User: Which surface of catabolite repression control protein does this minibinder cover?

Target sequence: MRIISVNVNGIQAAAERGLLSWLQAQNADVICLQDTRASAFDLDDPSFQLDGYFLYACDAELPEQGGVALYSRLQPKAVISGLGFETADRYGRYLQADFDKVSIATLLLPSGQSGDESLNQKFKFMDDFTHYLSKQRRKRREYIYCGSLYVAHQKMDVKNWRECQQMPGFLAPERAWLDEVFGNLGYADALREVSREGDQFSWWPDSEQAEMLNLGWRFDYQVLTPGLRRFVRNAKLPRQPRFSQHAPLIVDYDWQLSI

Starting binder: MFLLLFALDGDRVRLHLSGRRRPRDYDVRTTRRSEDRWEVSIRRDGREVLRLRVERLSPDGRMVRVFPSGPQSPRLAV

Co-folded model of the target and the binder:
């Protein structure tokens, strides 16, 4: 089973850079997109079509505020839009596809990068989502949450971590939240099941210096329930081709997707 | 390809259906089965192309579960 997740920073711009042709060629079972900045009406455009895929979306109230989408080879048994709390459900932050024994979700956290209100919204989301994730651990299903968390977990997840300690995405409370998710809540980081290497980044600041010096951050994750840890076979963050400020995250699982 | 967006506005189901055809090319029939449950039949040229069960999971209708079923192909979903 191959799952690709990509934060597109606006699906129209990503499509113009060749995203859809590249996705079609990857032969993924599920593709999770974040930050589409498009309504469901806009996603009807043929330029967003993938042959042999079903498409599902969750819109923000205003398209520029978020949006997530999920392409699937198989028609899910059920699709869930929303998380049941306002910091998610007004902003198109969550869509889940339910298969036989696994659920796969596309997820977009608030970035926290647009000032104090943005950061406060991110912390509120984290609190609500921590409670949600705790409830999910009681279920007898496997879950994969794919998307932009906008948090670099460890020092190795930021190139210039010494300079970034006061920046949104590497604040002590944000890192502590991922320590809770991967620690006490028992979720797993799919990339870190198969790679301990440095320079594994998924996002770069919009500057020539950041690109030249590889001043990247790991903001994009596939978060697993513990029963899936042993099934992670391979994980990649290809730096090229790029379709947005985010790299695609490709994870291969020794798991057959079924309905 | 069908792009499906569901929103609840109180007790009303709002459907956004897209494909290569305009929404006018589809006949949409919604039946309320209970307080929090709807059945939706999407038809084209007198044929059901998609059937959905819809469940409201939050009081504001922003959290929704959908069970897609019925006769369709990937090419008819486009």
């Amino acid at each position: 089973m191959r799952i690709i997740s990509v934060n597109v920073n606006g699906i129209q711009a990503a499509a113009e850079r060749g995203l859809l042709s590249w996705l079609q060629a990857q032969n993924a079972d599920v593709i999770c997109l974040q930050d589409t900045r498009a309504s469901a009406f806009d996603l009807d455009d043929p330029s967003f079509q993938l042959d042999g895929y079903f498409l599902y979306a969750c819109d923000a109230e205003l398209p520029e505020q978020g949006g997530v989408a999920l392409y699937s080879r198989l028609q899910p048994k059920a699709v869930i839009s929303g998380l049941g709390f306002e910091t998610a459900d007004r902003y198109g932050r969550y869509l889940q596809a339910d298969f036989d024994k696994v659920s796969i979700a596309t997820l977009l956290l608030p970035s926290g990068q647009s000032g104090d209100e943005s950061l406060n919204q991110k912390f509120k989301f984290m609190d609500d989502f921590t409670h949600y994730l705790s409830k999910q651990r009681r279920k007898r299903r496997e879950y994969i949450y794919c998307g932009s968390l906008y948090v670099a977990h460890q020092k190795m997840d930021v190139k210039n971590w010494r300079e970034c300690q006061q920046m949104p995405g590497f604040l002590a409370p944000e890192r502590a939240w991922l320590d809770e998710v991967f620690g006490n809540l028992g979720y797993a980081d799919a990339l870190r099941e198969v790679s301990r290497e440095g320079d594994q980044f998924s996002w770069w600041p919009d500057s020539e210096q950041a690109e030249m010096l590889n001043l990247g951050w790991r903001f994009d994750y596939q978060v697993l329930t513990p029963g899936l840890r042993r099934f992670v076979r391979n994980a990649k963050l290809p730096r090229q081709p790029r379709f947005s400020q985010h790299a695609p995250l490709i994870v291969d699982y020794d798991w057959q997707l079924s309905i | 390809m069908f792009l499906l967006l569901f929103a609840l506005d109180g007790d009303r189901v709002r459907l956004h259906l897209s494909g290569r055809r305009r929404p006018r090319d589809y006949d949409v029939r919604t039946t309320r089965r209970s307080e929090d449950r709807w059945e939706v039949s999407i038809r084209r040229d007198g044929r059901e192309v998609l059937r959905l069960r819809v469940e409201r999971l939050s009081p504001d209708g922003r959290m929704v579960r959908v069970f897609p079923s019925g006769p369709q192909s990937p090419r008819l979903a486009v």

Reply: It covers two patches of strands with their neighbouring helices and loops. Binder residues 64 to 68 run along target Q75 to S81, pairing backbones with V79 and S81. The binder's first two strands lie against target A40 to D44 and L55 to D59. All structures and outcomes here are computed, with nothing measured.

User: Call the best design so far the baseline. Does the R62->L/A77->L variant hold onto the target as well as the starting baseline?

Reply: No, it is predicted to hold on far less well. Binder R62 forms a salt bridge with target E61 and rests against D89 and R90, while binder A77 has no lasting contact. The variant cannot be placed reliably. Losing a positive charge beside two acidic residues is a plausible cause, but neither replacement is tested alone.

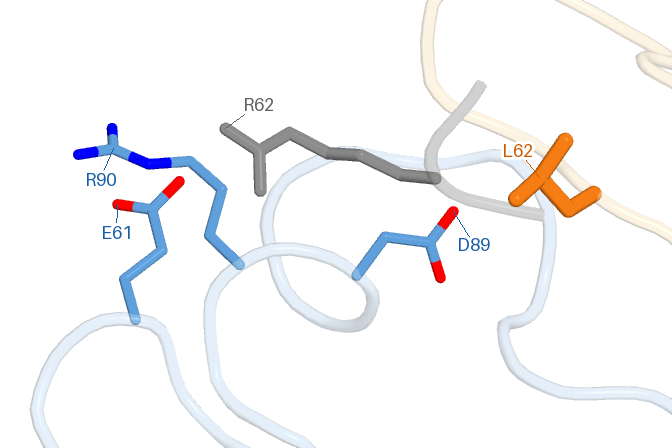
R62->L is overlaid on the earlier pose, with the old side chain gray, the new one orange and target E61, D89 and R90 blue. Here and below, any dashes link polar atoms that lie close in one sampled model; the discussion ignores those that don't recur across predictions.

User: Is R21->W/V66->R an improvement on the baseline?

Reply: No, it is a large predicted step backward. Binder R21 has no regular partner, but V66 pairs its backbone with target V79. No dependable pose emerges afterwards. Arginine may be hard to accommodate beside that nonpolar valine, though the tryptophan could also be responsible.

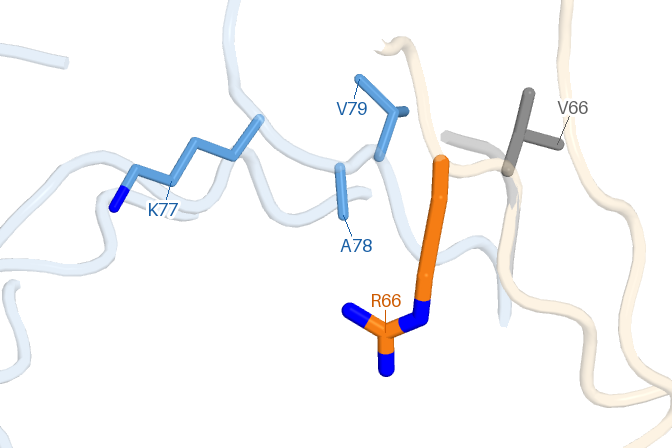
V66->R is shown with target K77, A78 and V79.

User: How does P68->G/V78->A affect the bound state?

Reply: Its modelled stability is about the same. Binder P68 touches target Q75 and makes a backbone hydrogen bond to it, whereas glycine only grazes target K77. Binder position 78 loses a faint contact with target Q49. New contacts from binder M1 to target Y53 and binder M63 to target I80 may compensate.

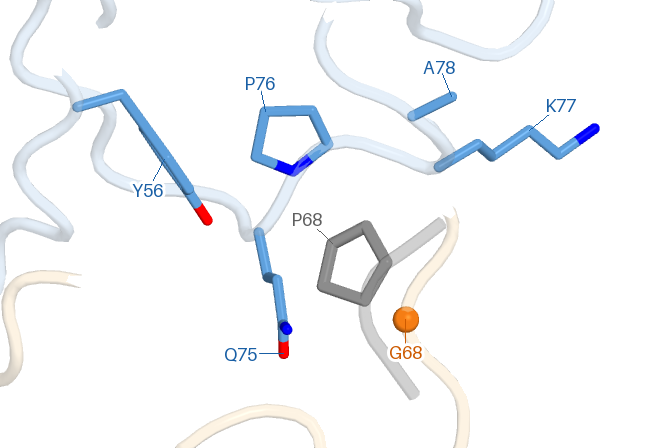
P68->G is shown with target Y56 and Q75 to A78.

User: Does F2->H/R20->E keep the baseline's grip?

Reply: No, the predicted grip is far weaker. Binder F2 only brushes target L55, and binder R20 has no stable contact, so the contacts do not explain why the variant lacks a reliable pose. One possibility is that the new glutamate is repelled by target D44, which binds the neighbouring binder S18 and G19.

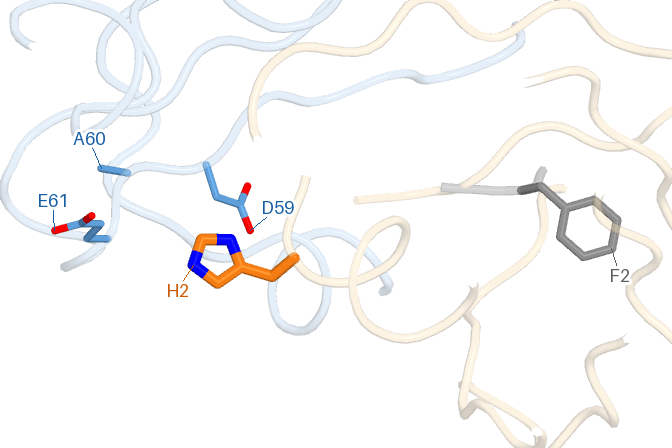
F2->H is overlaid on the earlier pose, with target D59, A60 and E61.

User: Does V66->Y improve on the baseline?

Reply: No, the two are predicted to be roughly equal. Tyrosine keeps the backbone bond to target V79 and adds packing against target Y56 and V79. Meanwhile binder M1 leaves target Q49 and L55, and binder L5 leaves target D59, which may cancel the gain.

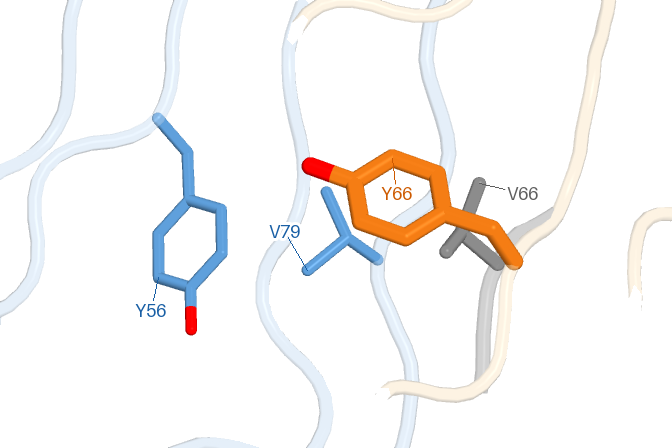
V66->Y is shown with target Y56 and V79.

User: What is the impact of V78->N on the bound state?

Reply: Computed stability is essentially unaltered. The binder's last residue goes from skimming target Q49 to having no consistent partner. The pose moves and sheds some contacts, including binder G19's bond to target D44, apparently at little cost.

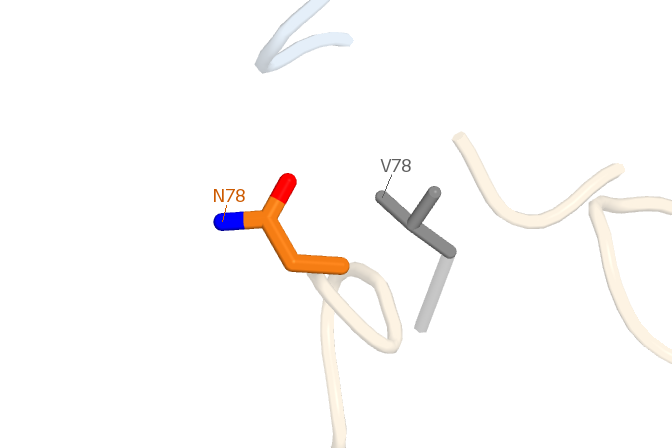
V78->N is shown with the old binder overlaid on the new pose and no target residue close enough to draw.

User: Does H16->Y still hold on as well?

Reply: Yes, about as well in the prediction. Binder H16 lies against target A40 and F41 on a helix. The larger tyrosine keeps only A40, and binder S18 stops packing against target D44. The contact with F41 therefore seems dispensable.

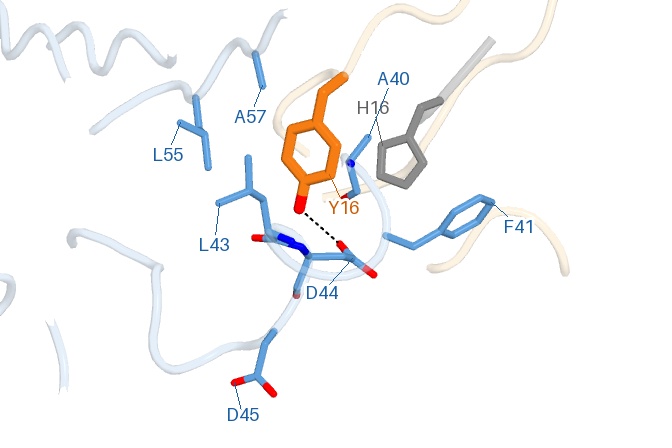
H16->Y is shown with target residues including A40, F41 and D44.

User: Is H16->P a step forward?

Reply: No, it is predicted to come out about level. The pose shifts, and proline gives up target A40 and F41 for a glancing contact with D59. Proline usually disturbs strands because it lacks a backbone NH, so this tolerance suggests that binding depends little on this position.

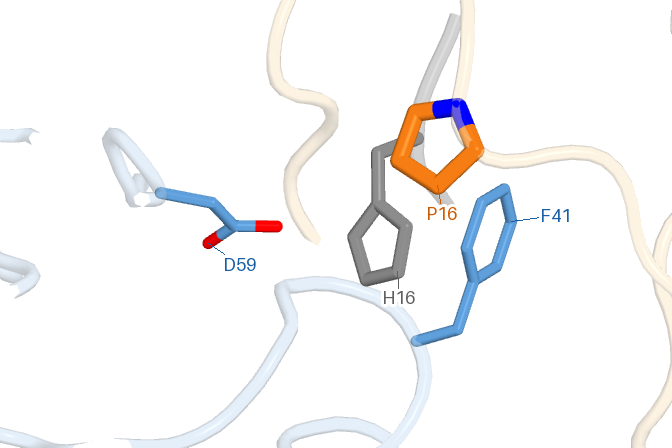
H16->P is shown with target F41 and D59.

User: What does F2->E do to the bound state?

Reply: It leaves predicted stability much the same, so the starting design remains the baseline. Glutamate loses phenylalanine's slight touch on target L55, and binder M1 and L3 also leave that residue. An aromatic ring appears unnecessary here, which casts more suspicion on R20->E in the earlier pair.

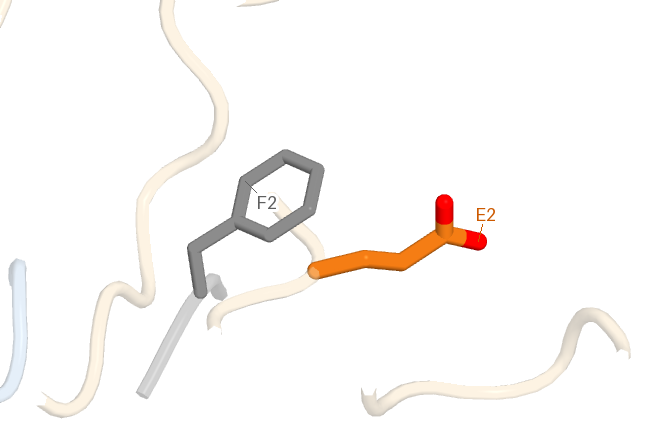
F2->E is shown with no target residue close enough to draw.

User: Does R62->K/V66->Y hold onto the target as well as before?

Reply: Yes, it is predicted to hold even better, and it becomes the baseline. Binder K62 keeps the salt bridge to target E61 and contact with D89, without arginine's close approach to positive R90 in this pose. Binder Y66 again meets target Y56 and V79. As the binder shifts, its L5 reaches target F41 and its P68 reaches target Y56. Tyrosine alone is neutral, so lysine or the combination probably supplies the gain.

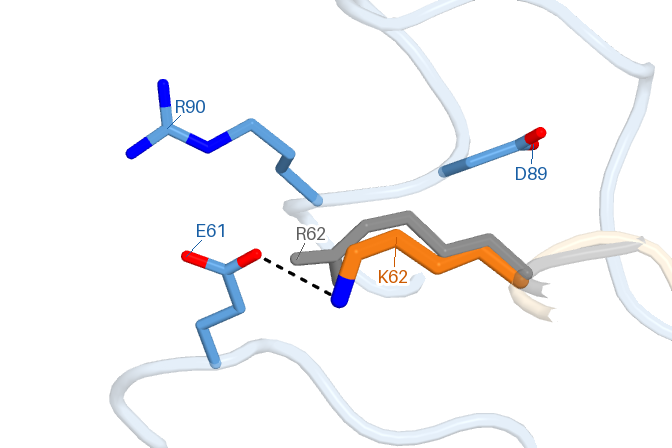
R62->K is shown with target E61, D89 and R90.

User: Is Y66->T an improvement on that baseline?

Reply: No, it is a predicted step backward. Threonine preserves the backbone bond to target V79 but loses the ring's packing on Y56 and V79. The pose changes, and binder P68 also leaves target Y56. A small polar side chain seemingly cannot cover this patch as tyrosine does.

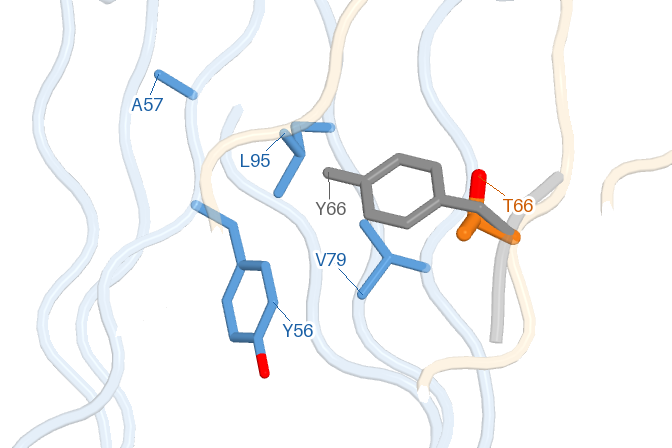
Y66->T is shown with target Y56, A57, V79 and L95.

User: How would you characterise the effect of L5->E/V78->A?

Reply: The modelled bound state is destabilised. In this baseline, binder L5 sits against target A40 and F41, and binder V78 against target D59 and E61. Both positions disengage as the pose moves. Glutamate probably suits the nonpolar helix patch poorly, but shortening the valine may also cost something.

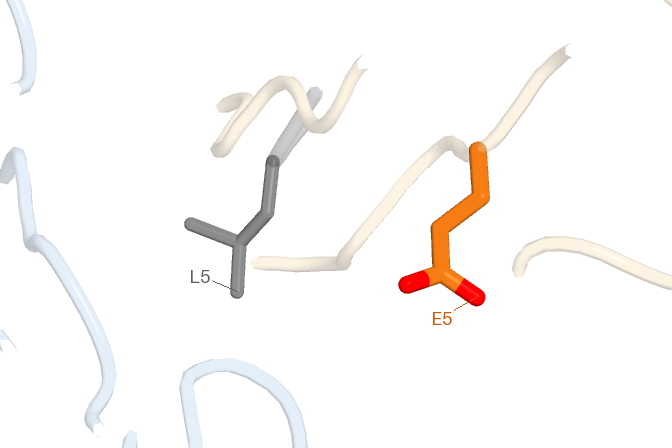
L5->E is shown with the old binder overlaid on the new pose and no target residue within drawing range.

User: Does I42->V hold on as firmly?

Reply: Yes, and more firmly according to the prediction, so it is carried forward. Neither side chain at binder position 42, in the fourth strand, makes a sustained contact with the target. The contacts leave this gain unexplained.

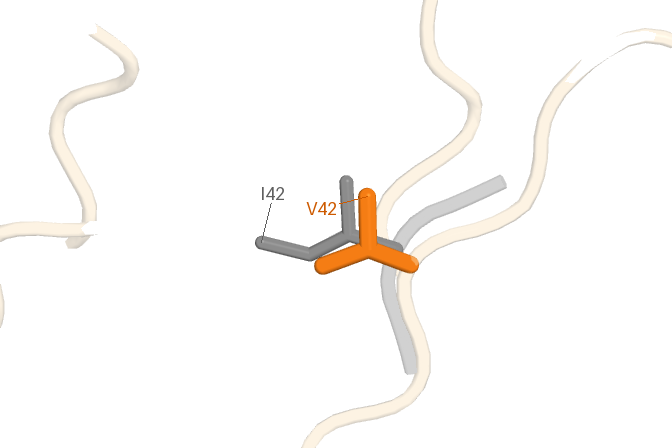
I42->V is shown with no target residue near enough to include.

User: Does V64->I beat the baseline?

Reply: No, predicted binding is roughly equal. Both residues pair their backbone with target S81, although binder R75 loses a hydrogen bond to the backbone of target L55. Valine and isoleucine both favor strands, which may be what matters here.

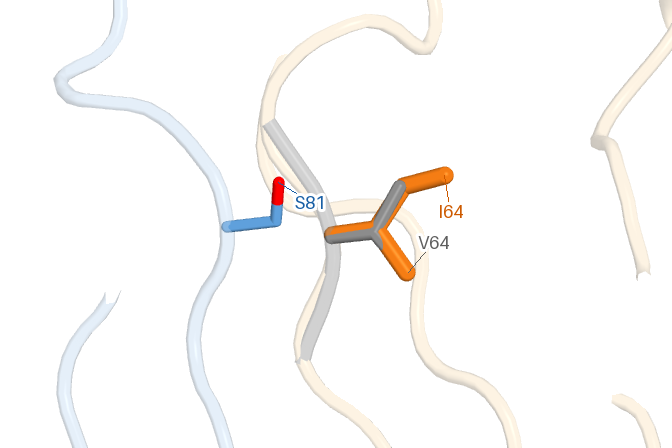
V64->I is shown with target S81.

User: How does the bound state respond to P71->Y/S73->W?

Reply: It is predicted to be destabilised. Binder S73 hydrogen bonds to the backbone of target L55 and touches Y56, while tryptophan does neither. Binder position 71 merely trades a light contact with target F54 for one with Q75. The pose shifts, and binder G70 and R75 lose hydrogen bonds. The loop may not accommodate such bulk, though the two effects cannot be separated.

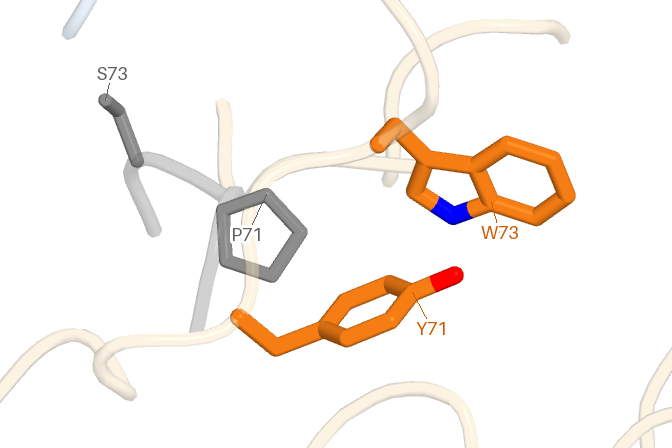
P71->Y/S73->W is shown with the old binder overlaid on the new pose and no target residue close enough to draw.

User: Does L5->N/F6->V retain the baseline's hold?

Reply: Yes, its predicted hold is stronger, and both replacements join the baseline. Binder N5 keeps target A40, gives up F41 and hydrogen bonds to the backbone of A57. Binder position 6 has no steady partner either way. In the shifted pose, binder F2 and L4 pair backbones with target L55, while binder P68 loses some packing. A neutral amide may encourage this strand pairing where charged glutamate does not, but V6 could contribute too.

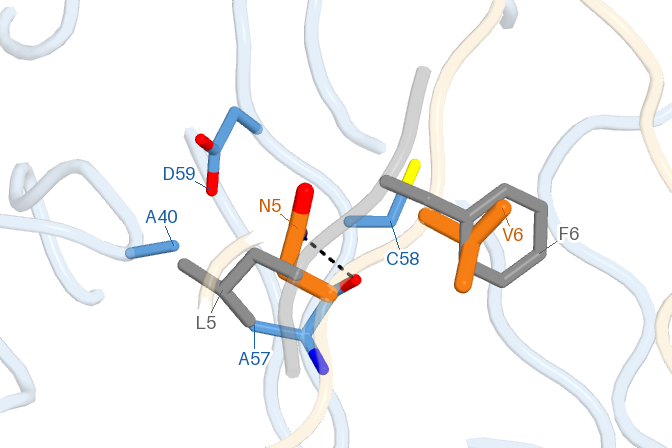
L5->N/F6->V is shown with target A40, A57, C58 and D59.

User: Is L4->R/R65->K an advance?

Reply: No, it is computed to be about even. Binder L4 pairs with target L55 and lies against Y56. Arginine pairs with target A57 instead, adding a salt bridge to D44 and a hydrogen bond to Q49. However, binder K65 keeps target I80 but loses A78, and binder F2 loses its bond to target L55. Gains and losses appear to balance.

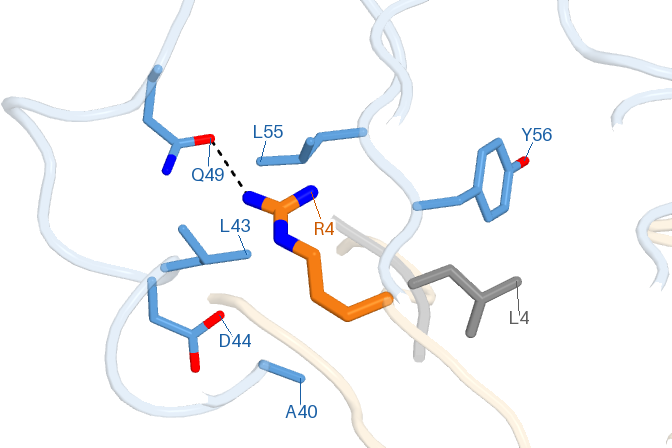
L4->R is shown with target residues including D44, Q49, L55 and Y56.

User: What effect does F2->I have on the bound state?

Reply: Its expected stability hardly changes. Like phenylalanine, isoleucine pairs its backbone with target Y53 and L55 and rests on F54, so either hydrophobic side chain seems adequate. Binder P68 gains contact with target Y56, while binder R20 loses a backbone bond to target D44.

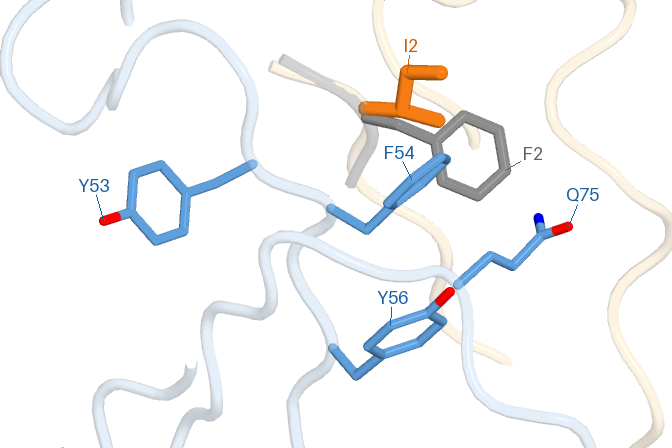
F2->I is shown with target Y53, F54, Y56 and Q75.

User: Which design is best overall?

Reply: The one carrying L5->N/F6->V/I42->V/R62->K/V66->Y, which is predicted to bind far better than the start and has a confidently modelled interface.

Its sequence is: MFLLNVALDGDRVRLHLSGRRRPRDYDVRTTRRSEDRWEVSVRRDGREVLRLRVERLSPDGKMVRYFPSGPQSPRLAV

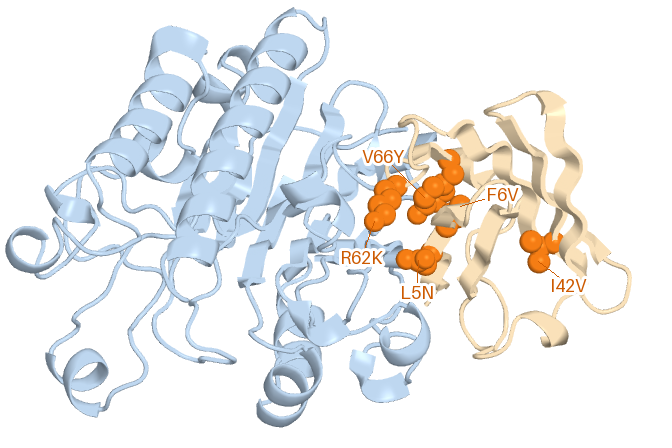
The final complex shows the target in pale blue and the binder in pale orange, with side chains that differ from the start as orange spheres.

User: What does this target want from a binder?

Reply: The predictions favor backbone pairing at two sites: binder positions 2 and 4 with target Y53 and L55, and binder positions 64 and 66 with target S81 and V79. Phenylalanine or isoleucine serves at binder position 2, and valine or isoleucine at 64.

Around that pairing, they favor lysine at binder position 62 beside target E61, together with tyrosine at 66 covering target Y56 and V79. Binder N5, tested only alongside V6, offers a neutral amide to the backbone of target A57. Binder V42 is preferred despite making no steady contact, while positions 16 and 78 are tolerant in the starting design.

The predictions disfavor shrinking binder Y66 to threonine. With less certainty, because these come from paired replacements, they also argue against leucine at binder position 62, arginine at 66, glutamate at 5 or 20, and bulky aromatics at 71 and 73.